Engineer: A tryptophan flanked by an asparagine and an isoleucine marks a loop at this site on a Lactobacillus phage head spike fiber domain-containing protein.

The target sequence is: MRLFGGGEEFAKKKDVVNPNLFVGSKDFTGNWINMALVQQKDKYLDFTAICNVRPWNGIAQYIVVNKGDTFTASAYVKADAGFSFRWYVTLNADGEAGYKKVDVNPSSAAINGTGNWQKTSITFTVTGDSGAIKPRLEGDGSKSFWVAGMKLERGTVATPWCPAYSDYAMKSDLDALRAEIEQLKQK

The starting minibinder is: MFDPSDYDDPRVRALALNAREVLKDRLEAVDGPEVAGFSDEDKERLKQKVIAITERHFDAALARL

Folding the sequences together gives this model.
């Protein structure tokens, strides 16, 4: 099977942008879990950047998958020099109580912060039969760290970030709700 | 709502778990200190909008299966 619909001569790697499976990752709109735990927001490039400090409560979405699927997750991270973080991928679709010890959740090696924004990724294959994954970035809980531009894509290469197809509809709903709240504050 | 035990398909169960957590976060946003001075009528209307938006987003995720 050809990657991205093209032959090797035709589909050069620098020209390829895989679809992004994370909905609303430009500004963390949409179906993100743990948004109530975000402590601050800022900007990085054209992205909203967010931070939190709580371990195991990384910003995430459940993504429906099949056993044997290979994915690459990527993001920009800013964390203090000397602080470490990692990618962690939950393979539990049946709820937290259904965690099975024999299904090893993929994780990256610890990644050291530099004090500056850095791009990071994990490539992993789904080995469990849970039907879904929840990829996220986790620290040790001692400090907050910043995340922006999360992308999940099929395959083994982190390609440039792009929005998901459904991003505009979900953002429009949430922007309208925020606007109504602001209007009610003026009453 | 969004009870994962209502579904046999593990993919749908995962989407329901996601929707339940998202709804919890969204309801907290419209029933917290920021809106404490709002009338009961306005709070209920915001709550119903949050529920409707969350249902719409869940249905969109189901449609992609």
């Amino acid at each position: 099977m050809r990657l991205f619909g093209g032959g090797e001569e035709f589909a050069k790697k620098k020209d390829v942008v895989n679809p992004n499976l994370f909905v609303g990752s430009k500004d963390f709109t949409g179906n993100w879990i743990n948004m109530a735990l975000v402590q601050q927001k800022d900007k990085y490039l054209d992205f909203t950047a967010i931070c939190n400090v709580r371990p195991w409560n990384g910003i995430a979405q459940y993504i429906v998958v099949n056993k044997g699927d290979t994915f690459t997750a990527s993001a920009y991270v800013k964390a203090d020099a000397g602080f470490s973080f990692r990618w962690y991928v939950t393979l539990n679709a049946d709820g937290e109580a259904g965690y099975k010890k024999v299904d090893v959740n993929p994780s990256s090696a610890a990644i050291n912060g530099t004090g500056n924004w850095q791009k990071t990724s994990i490539t992993f294959t789904v080995t469990g039969d849970s039907g879904a994954i929840k990829p996220r970035l986790e620290g040790d809980g001692s400090k907050s760290f910043w995340v922006a531009g999360m992308k999940l894509e099929r395959g083994t290469v982190a390609t440039p970030w792009c929005p998901a197809y459904s991003d505009y509809a979900m953002k429009s709903d949430l922007d309208a709700l925020r606007a109504e709240i602001e209007q009610l504050k003026q009453k | 709502m969004f009870d994962p035990s209502d579904y046999d398909d593990p993919r749908v169960r995962a989407l329901a778990l996601n929707a339940r957590e998202v709804l919890k976060d969204r309801l907290e946003a419209v029933d917290g200190p920021e809106v404490a001075g709002f009338s009961d009528e306005d709070k209920e209307r915001l709550k119903q909008k949050v529920i409707a938006i969350t249902e719409r987003h869940f249905d969109a995720a189901l449609a992609r299966l």

How do they meet?

Analyst: All structures and binding effects here come from computer prediction, not laboratory measurement. The binder's first helix lies along that loop, around target Trp32, and beside target Tyr62 and Val64. Its second helix follows a target helix from Met170 to Leu184.

Engineer: What does D25N do in the first helix?

Analyst: Predicted binding is weaker. Binder Asp25 hydrogen-bonds to the backbone of target Asn34 and Met35 and touches Ala36. A neutral amide may suit those backbone groups less than a carboxylate, though the mutant cannot be placed reliably.

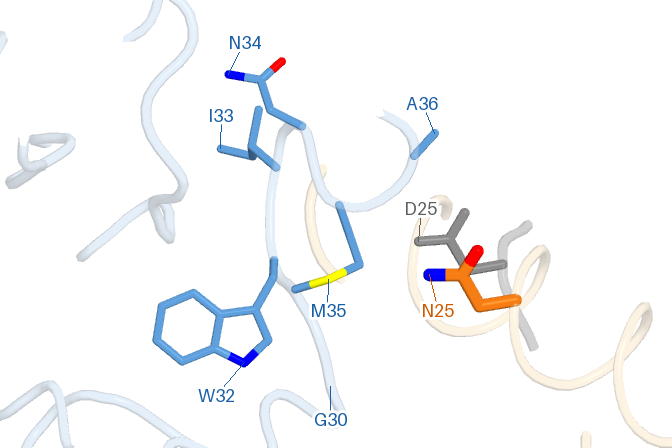
D25N beside target Asn34, Met35 and Ala36, with the old side chain gray, the new one orange and target residues blue. Each close-up shows one of several predicted models, with close polar atoms joined by dashes; the text follows the consensus of the predictions, so the two can differ.

Engineer: And E34W, in the loop between the helices?

Analyst: It ranks lower, so the starting sequence remains the working design. Binder Glu34 forms salt bridges with target Arg178 and Lys185, despite nearby Glu182. Tryptophan cannot pair those charges, which may be why no clear binding mode emerges.

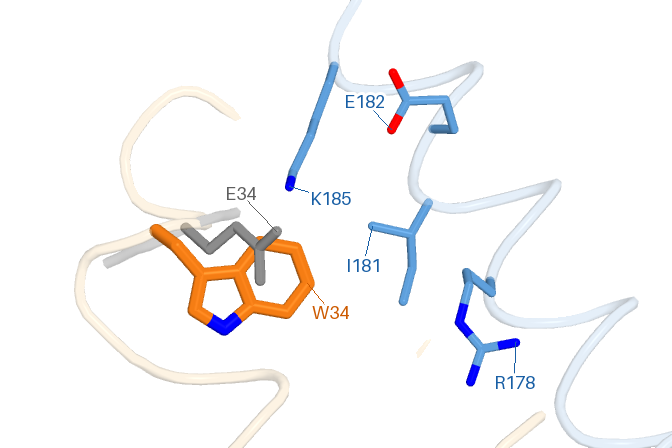
E34W near target Arg178, Glu182 and Lys185.

Engineer: What about H57F in the second helix?

Analyst: Predicted affinity increases greatly, and this becomes the working design. Binder His57 touched target Met170 and hydrogen-bonded to Asp173. Phenylalanine gives up that bond but keeps Met170 and reaches target Val23, Thr29, Gly30 and Asn31. The nonpolar ring seems to fill a recess between the target's loop and helix. Binder Arg26 also gains a backbone partner in target Thr29, while binder Glu34 loses target Arg178.

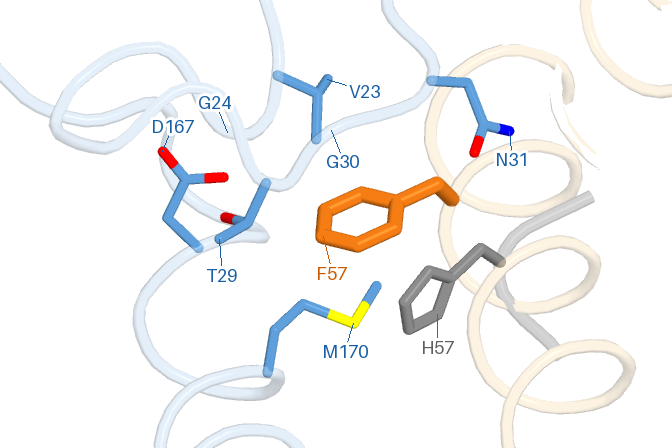
H57F among target Val23, Thr29, Gly30, Asn31 and Met170.

Engineer: How does P4A/L15K/L46N/L65I compare?

Analyst: It is predicted to be very damaging, and its placement is uncertain. Binder Pro4 rested on target Glu96, binder Leu15 and Leu65 on target Val64, and binder Leu46 on target Glu180, Ile181 and Leu184. Polar groups at 15 and 46 plausibly spoil hydrophobic contacts, but no mutation is isolated.

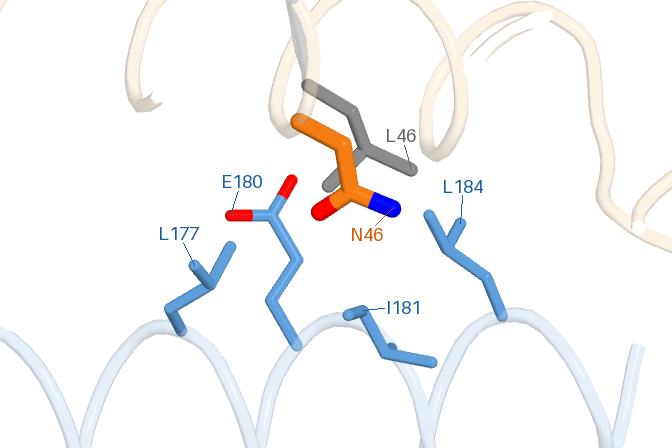
L46N laid onto the earlier pose, with target Leu177, Glu180, Ile181 and Leu184.

Engineer: What happens with L17F/R26M, both in the first helix?

Analyst: Predicted binding is much weaker, with no dependable arrangement. Binder Leu17 lay against target Glu96 and Ala97, while binder Arg26 hydrogen-bonded to target Asn31 and the backbone of Thr29 and Gly30. Methionine cannot donate those bonds, and phenylalanine might be too bulky at 17. Either could be responsible.

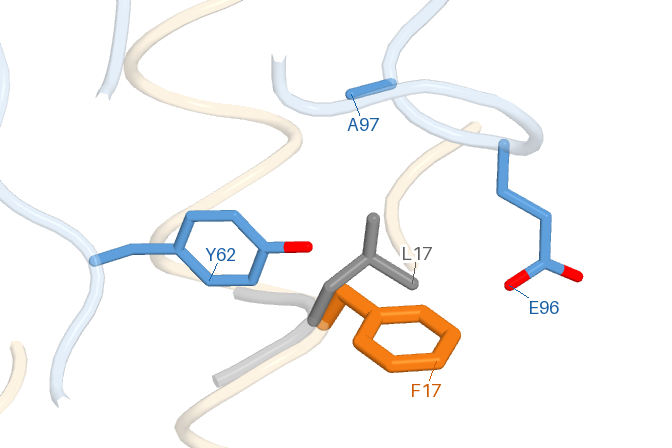
L17F superimposed on the earlier pose, near target Tyr62, Glu96 and Ala97.

Engineer: And L17I/A60L, one in each helix?

Analyst: The pair is predicted to be advantageous, and both carry forward. Binder Ile17 keeps target Glu96 and Ala97 and adds Tyr62 and Asp94. Binder Ala60 only grazed target Ser166 and Met170, whereas leucine settles against both and Ala169. Each appears to improve the fit, so the credit cannot be divided.

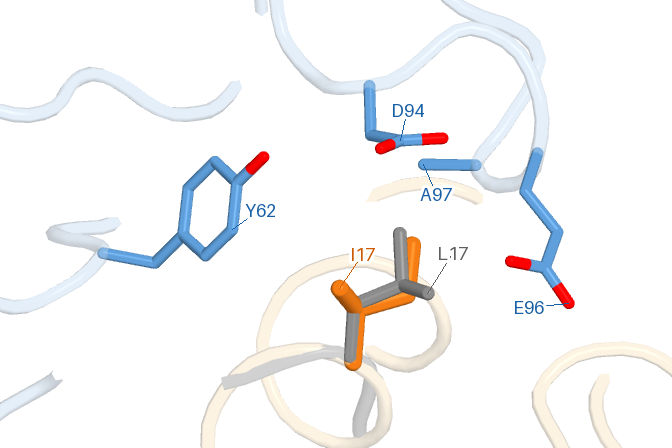
L17I with target Tyr62, Asp94, Glu96 and Ala97.

Engineer: What does D25N do on this background?

Analyst: It ranks far lower. Either side chain touches target Ala36, so local contacts don't explain the drop. Farther away, binder Pro4 loses target Glu96, and binder Pro10 and Arg11 lose target Tyr99, suggesting that removing the charge shifts how the helix sits.

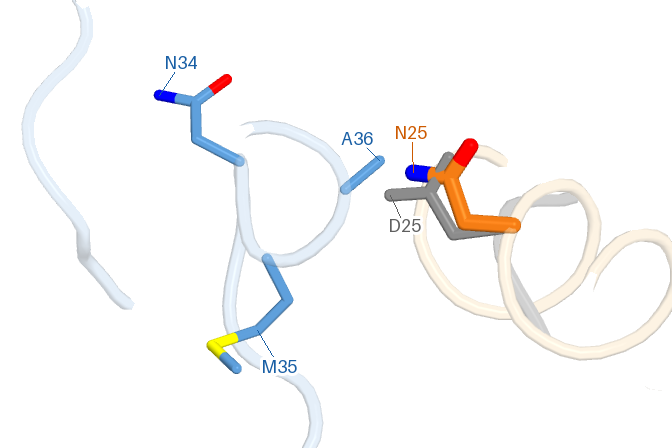
D25N next to target Asn34, Met35 and Ala36.

Engineer: How about P4R/R13V/D25S/F57M?

Analyst: Predicted affinity decreases sharply. Binder Arg4 gains a salt bridge to target Asp94, but binder Val13 loses the arginine's contact with target Ala97, and binder Ser25 hardly reaches target Ala36. Binder Met57 picks up target Leu174 while losing Val23 and Thr29. Thinner packing may outweigh the new charge pair.

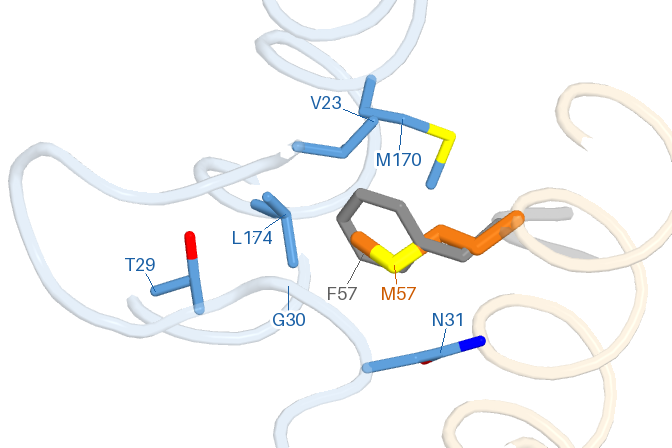
F57M amid target Val23, Thr29, Asn31, Met170 and Leu174.

Engineer: What about R64E, near the binder's C-terminus?

Analyst: It is predicted to be tolerated, with essentially no change, and is not kept. Neither side chain has a lasting contact with the target, which probably explains why the charge matters little.

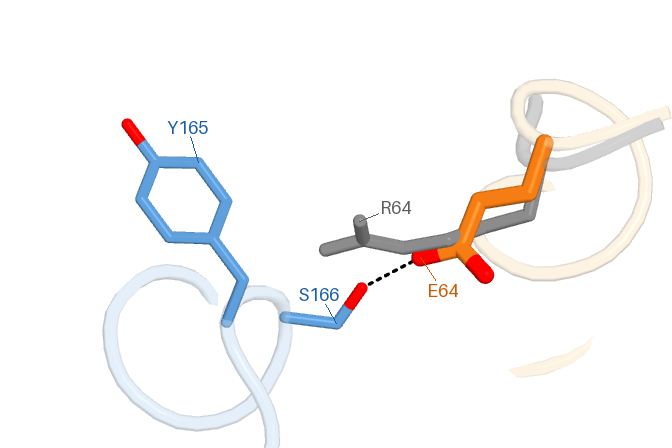
R64E with target Tyr165 and Ser166.

Engineer: And N18L/A19L/R45Q/F57W?

Analyst: This mutant ranks much lower and has no trustworthy docked position. Leucine cannot replace the hydrogen bonds from binder Asn18 to the backbone of target Asn31 and Tyr62, and glutamine removes binder Arg45's salt bridge to target Glu180. Larger residues at 19 and 57 might also crowd target Asn31. These causes cannot be separated.

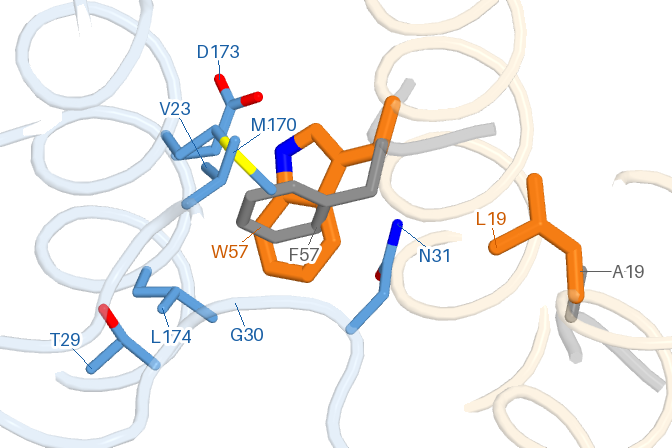
F57W and A19L around target Val23, Gly30, Asn31 and Met170.

Engineer: Where does I17L/D25N/I51R/F57S land?

Analyst: Far lower, with the complex poorly defined. It includes D25N, already predicted to be damaging alone, and serine is too small to span target Val23 and Met170 as binder Phe57 does. It also undoes binder Ile17, while binder Ile51 had no regular target partner to lose.

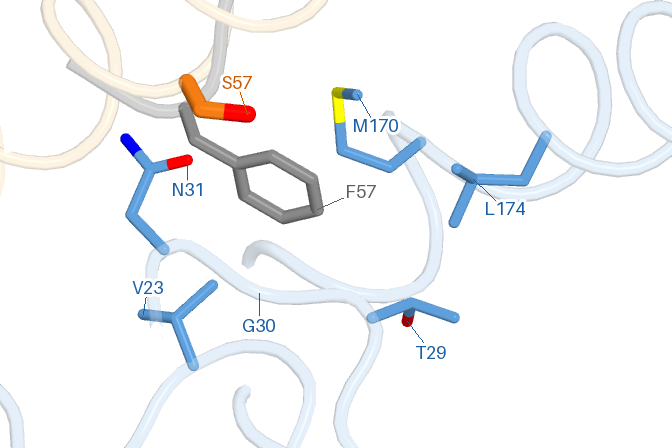
F57S placed on the earlier pose, among target Val23, Thr29, Asn31 and Met170.

Engineer: What does A14S/V22E do to the first helix?

Analyst: Modelled binding is far weaker, and the orientation is unresolved. Binder Ala14 sat against target Tyr62, and binder Val22 against target Asn31, Trp32 and Ile33. Both mutations put polar groups into close contacts, where shedding water may be costly, particularly for glutamate.

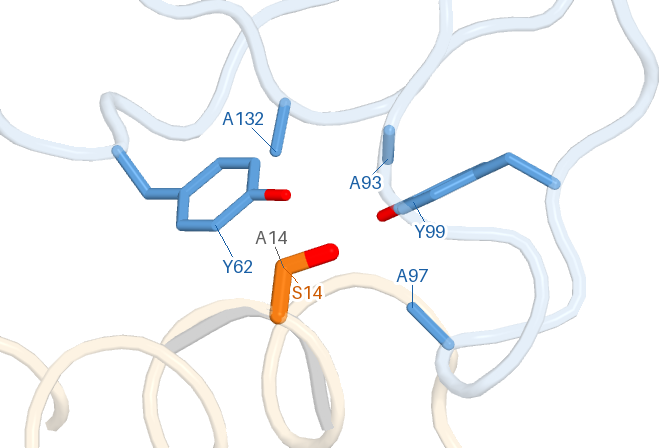
A14S overlaid on the earlier pose, near target Tyr62, Ala97 and Tyr99.

Engineer: And P4S/R26E?

Analyst: There is a large decrease in predicted affinity. Binder Glu26 loses all of the arginine's hydrogen bonds to target Thr29, Gly30 and Asn31, as expected if that loop needs a donor. Binder Ser4 also only brushes target Glu96, where proline packed, so it may contribute.

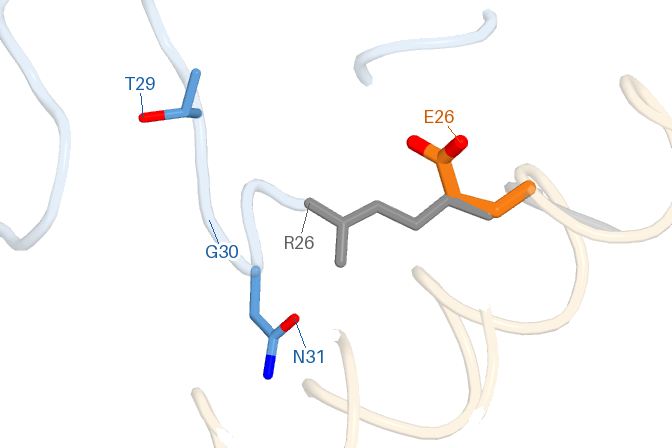
R26E beside target Thr29, Gly30 and Asn31.

Engineer: How does V22G/V35F/E55R/R64E fare?

Analyst: Predicted binding is stronger, and all four enter the working design. In the binder's loop, Phe35 reaches target Ile181, a hydrophobic contact valine lacked. Binder Gly22 gives up most of its predecessor's packing, just skimming target Trp32, while binder Asp25 now lies against target Met35, perhaps because the helix can approach more closely. Binder Asn18 trades its hydrogen bond to target Asn31 for packing there and on Gln61. Binder Arg55 and Glu64 make no persistent target contact. R64E was neutral alone, but the other three cannot be disentangled.

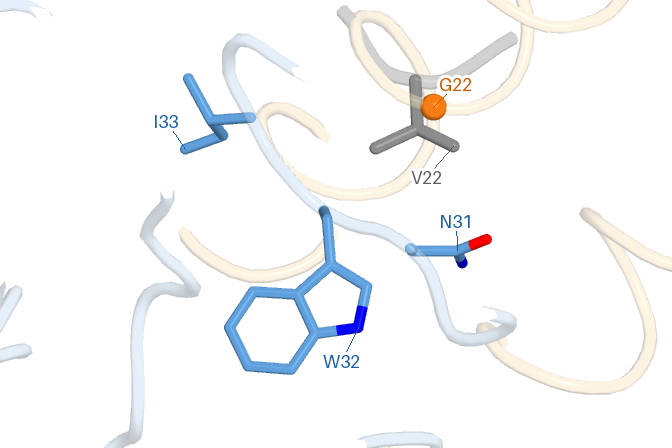
V22G facing target Asn31, Trp32 and Ile33.

Engineer: What about I17D/D25M?

Analyst: It is predicted to be severely damaging, leaving no convincing complex. Binder Ile17 lay against target Tyr62, Glu96 and Ala97, where aspartate would face a like charge. Binder Asp25 hydrogen-bonded to the backbone of target Met35 and Ala36, a role methionine fills poorly. Both losses may matter.

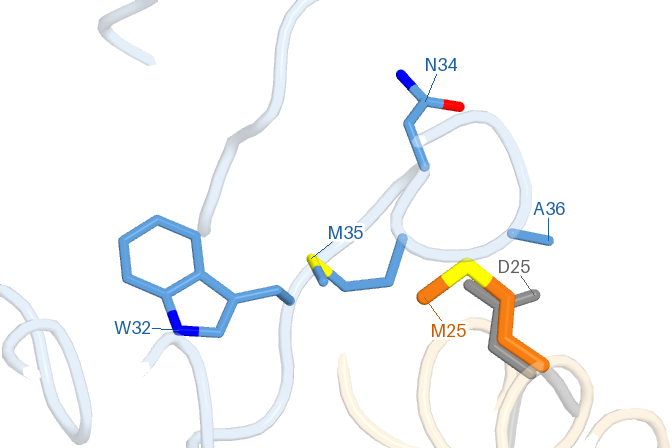
D25M mapped onto the earlier pose, with target Trp32, Asn34, Met35 and Ala36.

Engineer: And L15I, in the first helix?

Analyst: Predicted affinity is about unchanged, and leucine stays. Both side chains touch target Val64, which seems to accept either hydrophobic shape.

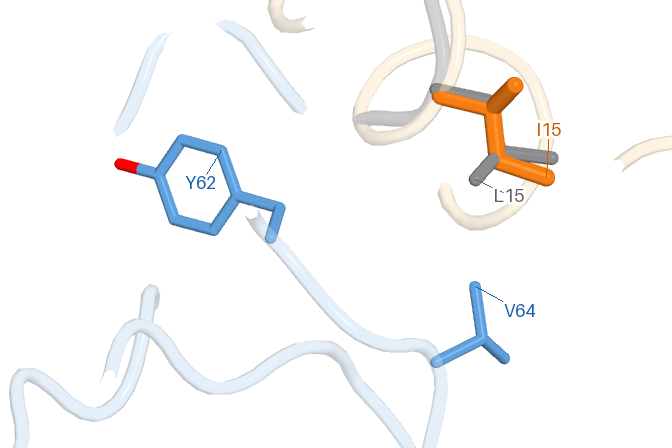
L15I near target Tyr62 and Val64.

Engineer: Which design ranks highest overall?

Analyst: The one carrying L17I/V22G/V35F/E55R/H57F/A60L/R64E. Its predicted binding is far stronger than the start's, and its interface is modelled with confidence.

Its sequence is: MFDPSDYDDPRVRALAINAREGLKDRLEAVDGPEFAGFSDEDKERLKQKVIAITRRFFDLALAEL

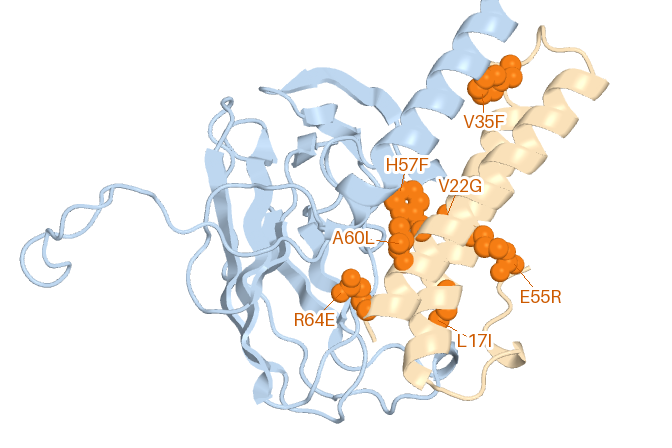
The whole final complex, with the target pale blue, the binder pale orange and side chains that differ from the start as orange spheres.

Engineer: So what does this target want from a binder?

Analyst: Most clearly, the predictions favor phenylalanine at binder position 57, between target Met170 and the loop around Gly30, and aspartate at 25, by the backbone of target Met35 and Ala36. Single mutations support both, as well as glutamate over tryptophan at 34, near target Lys185.

Combined mutants suggest, less directly, keeping binder Arg26 and Asn18 for hydrogen bonds to the target's loops, with small nonpolar residues or glycine at 14 and 22. They also favor hydrophobic packing from binder Ile17 on target Tyr62, binder Leu60 on target Met170, and binder Phe35 and Leu46 on target Ile181. Position 15 accepts leucine or isoleucine, and 64 either charge. The predictions argue against neutralizing binder Asp25, stripping hydrogen-bonding groups from 18 or 26, or putting polar side chains into the hydrophobic contacts.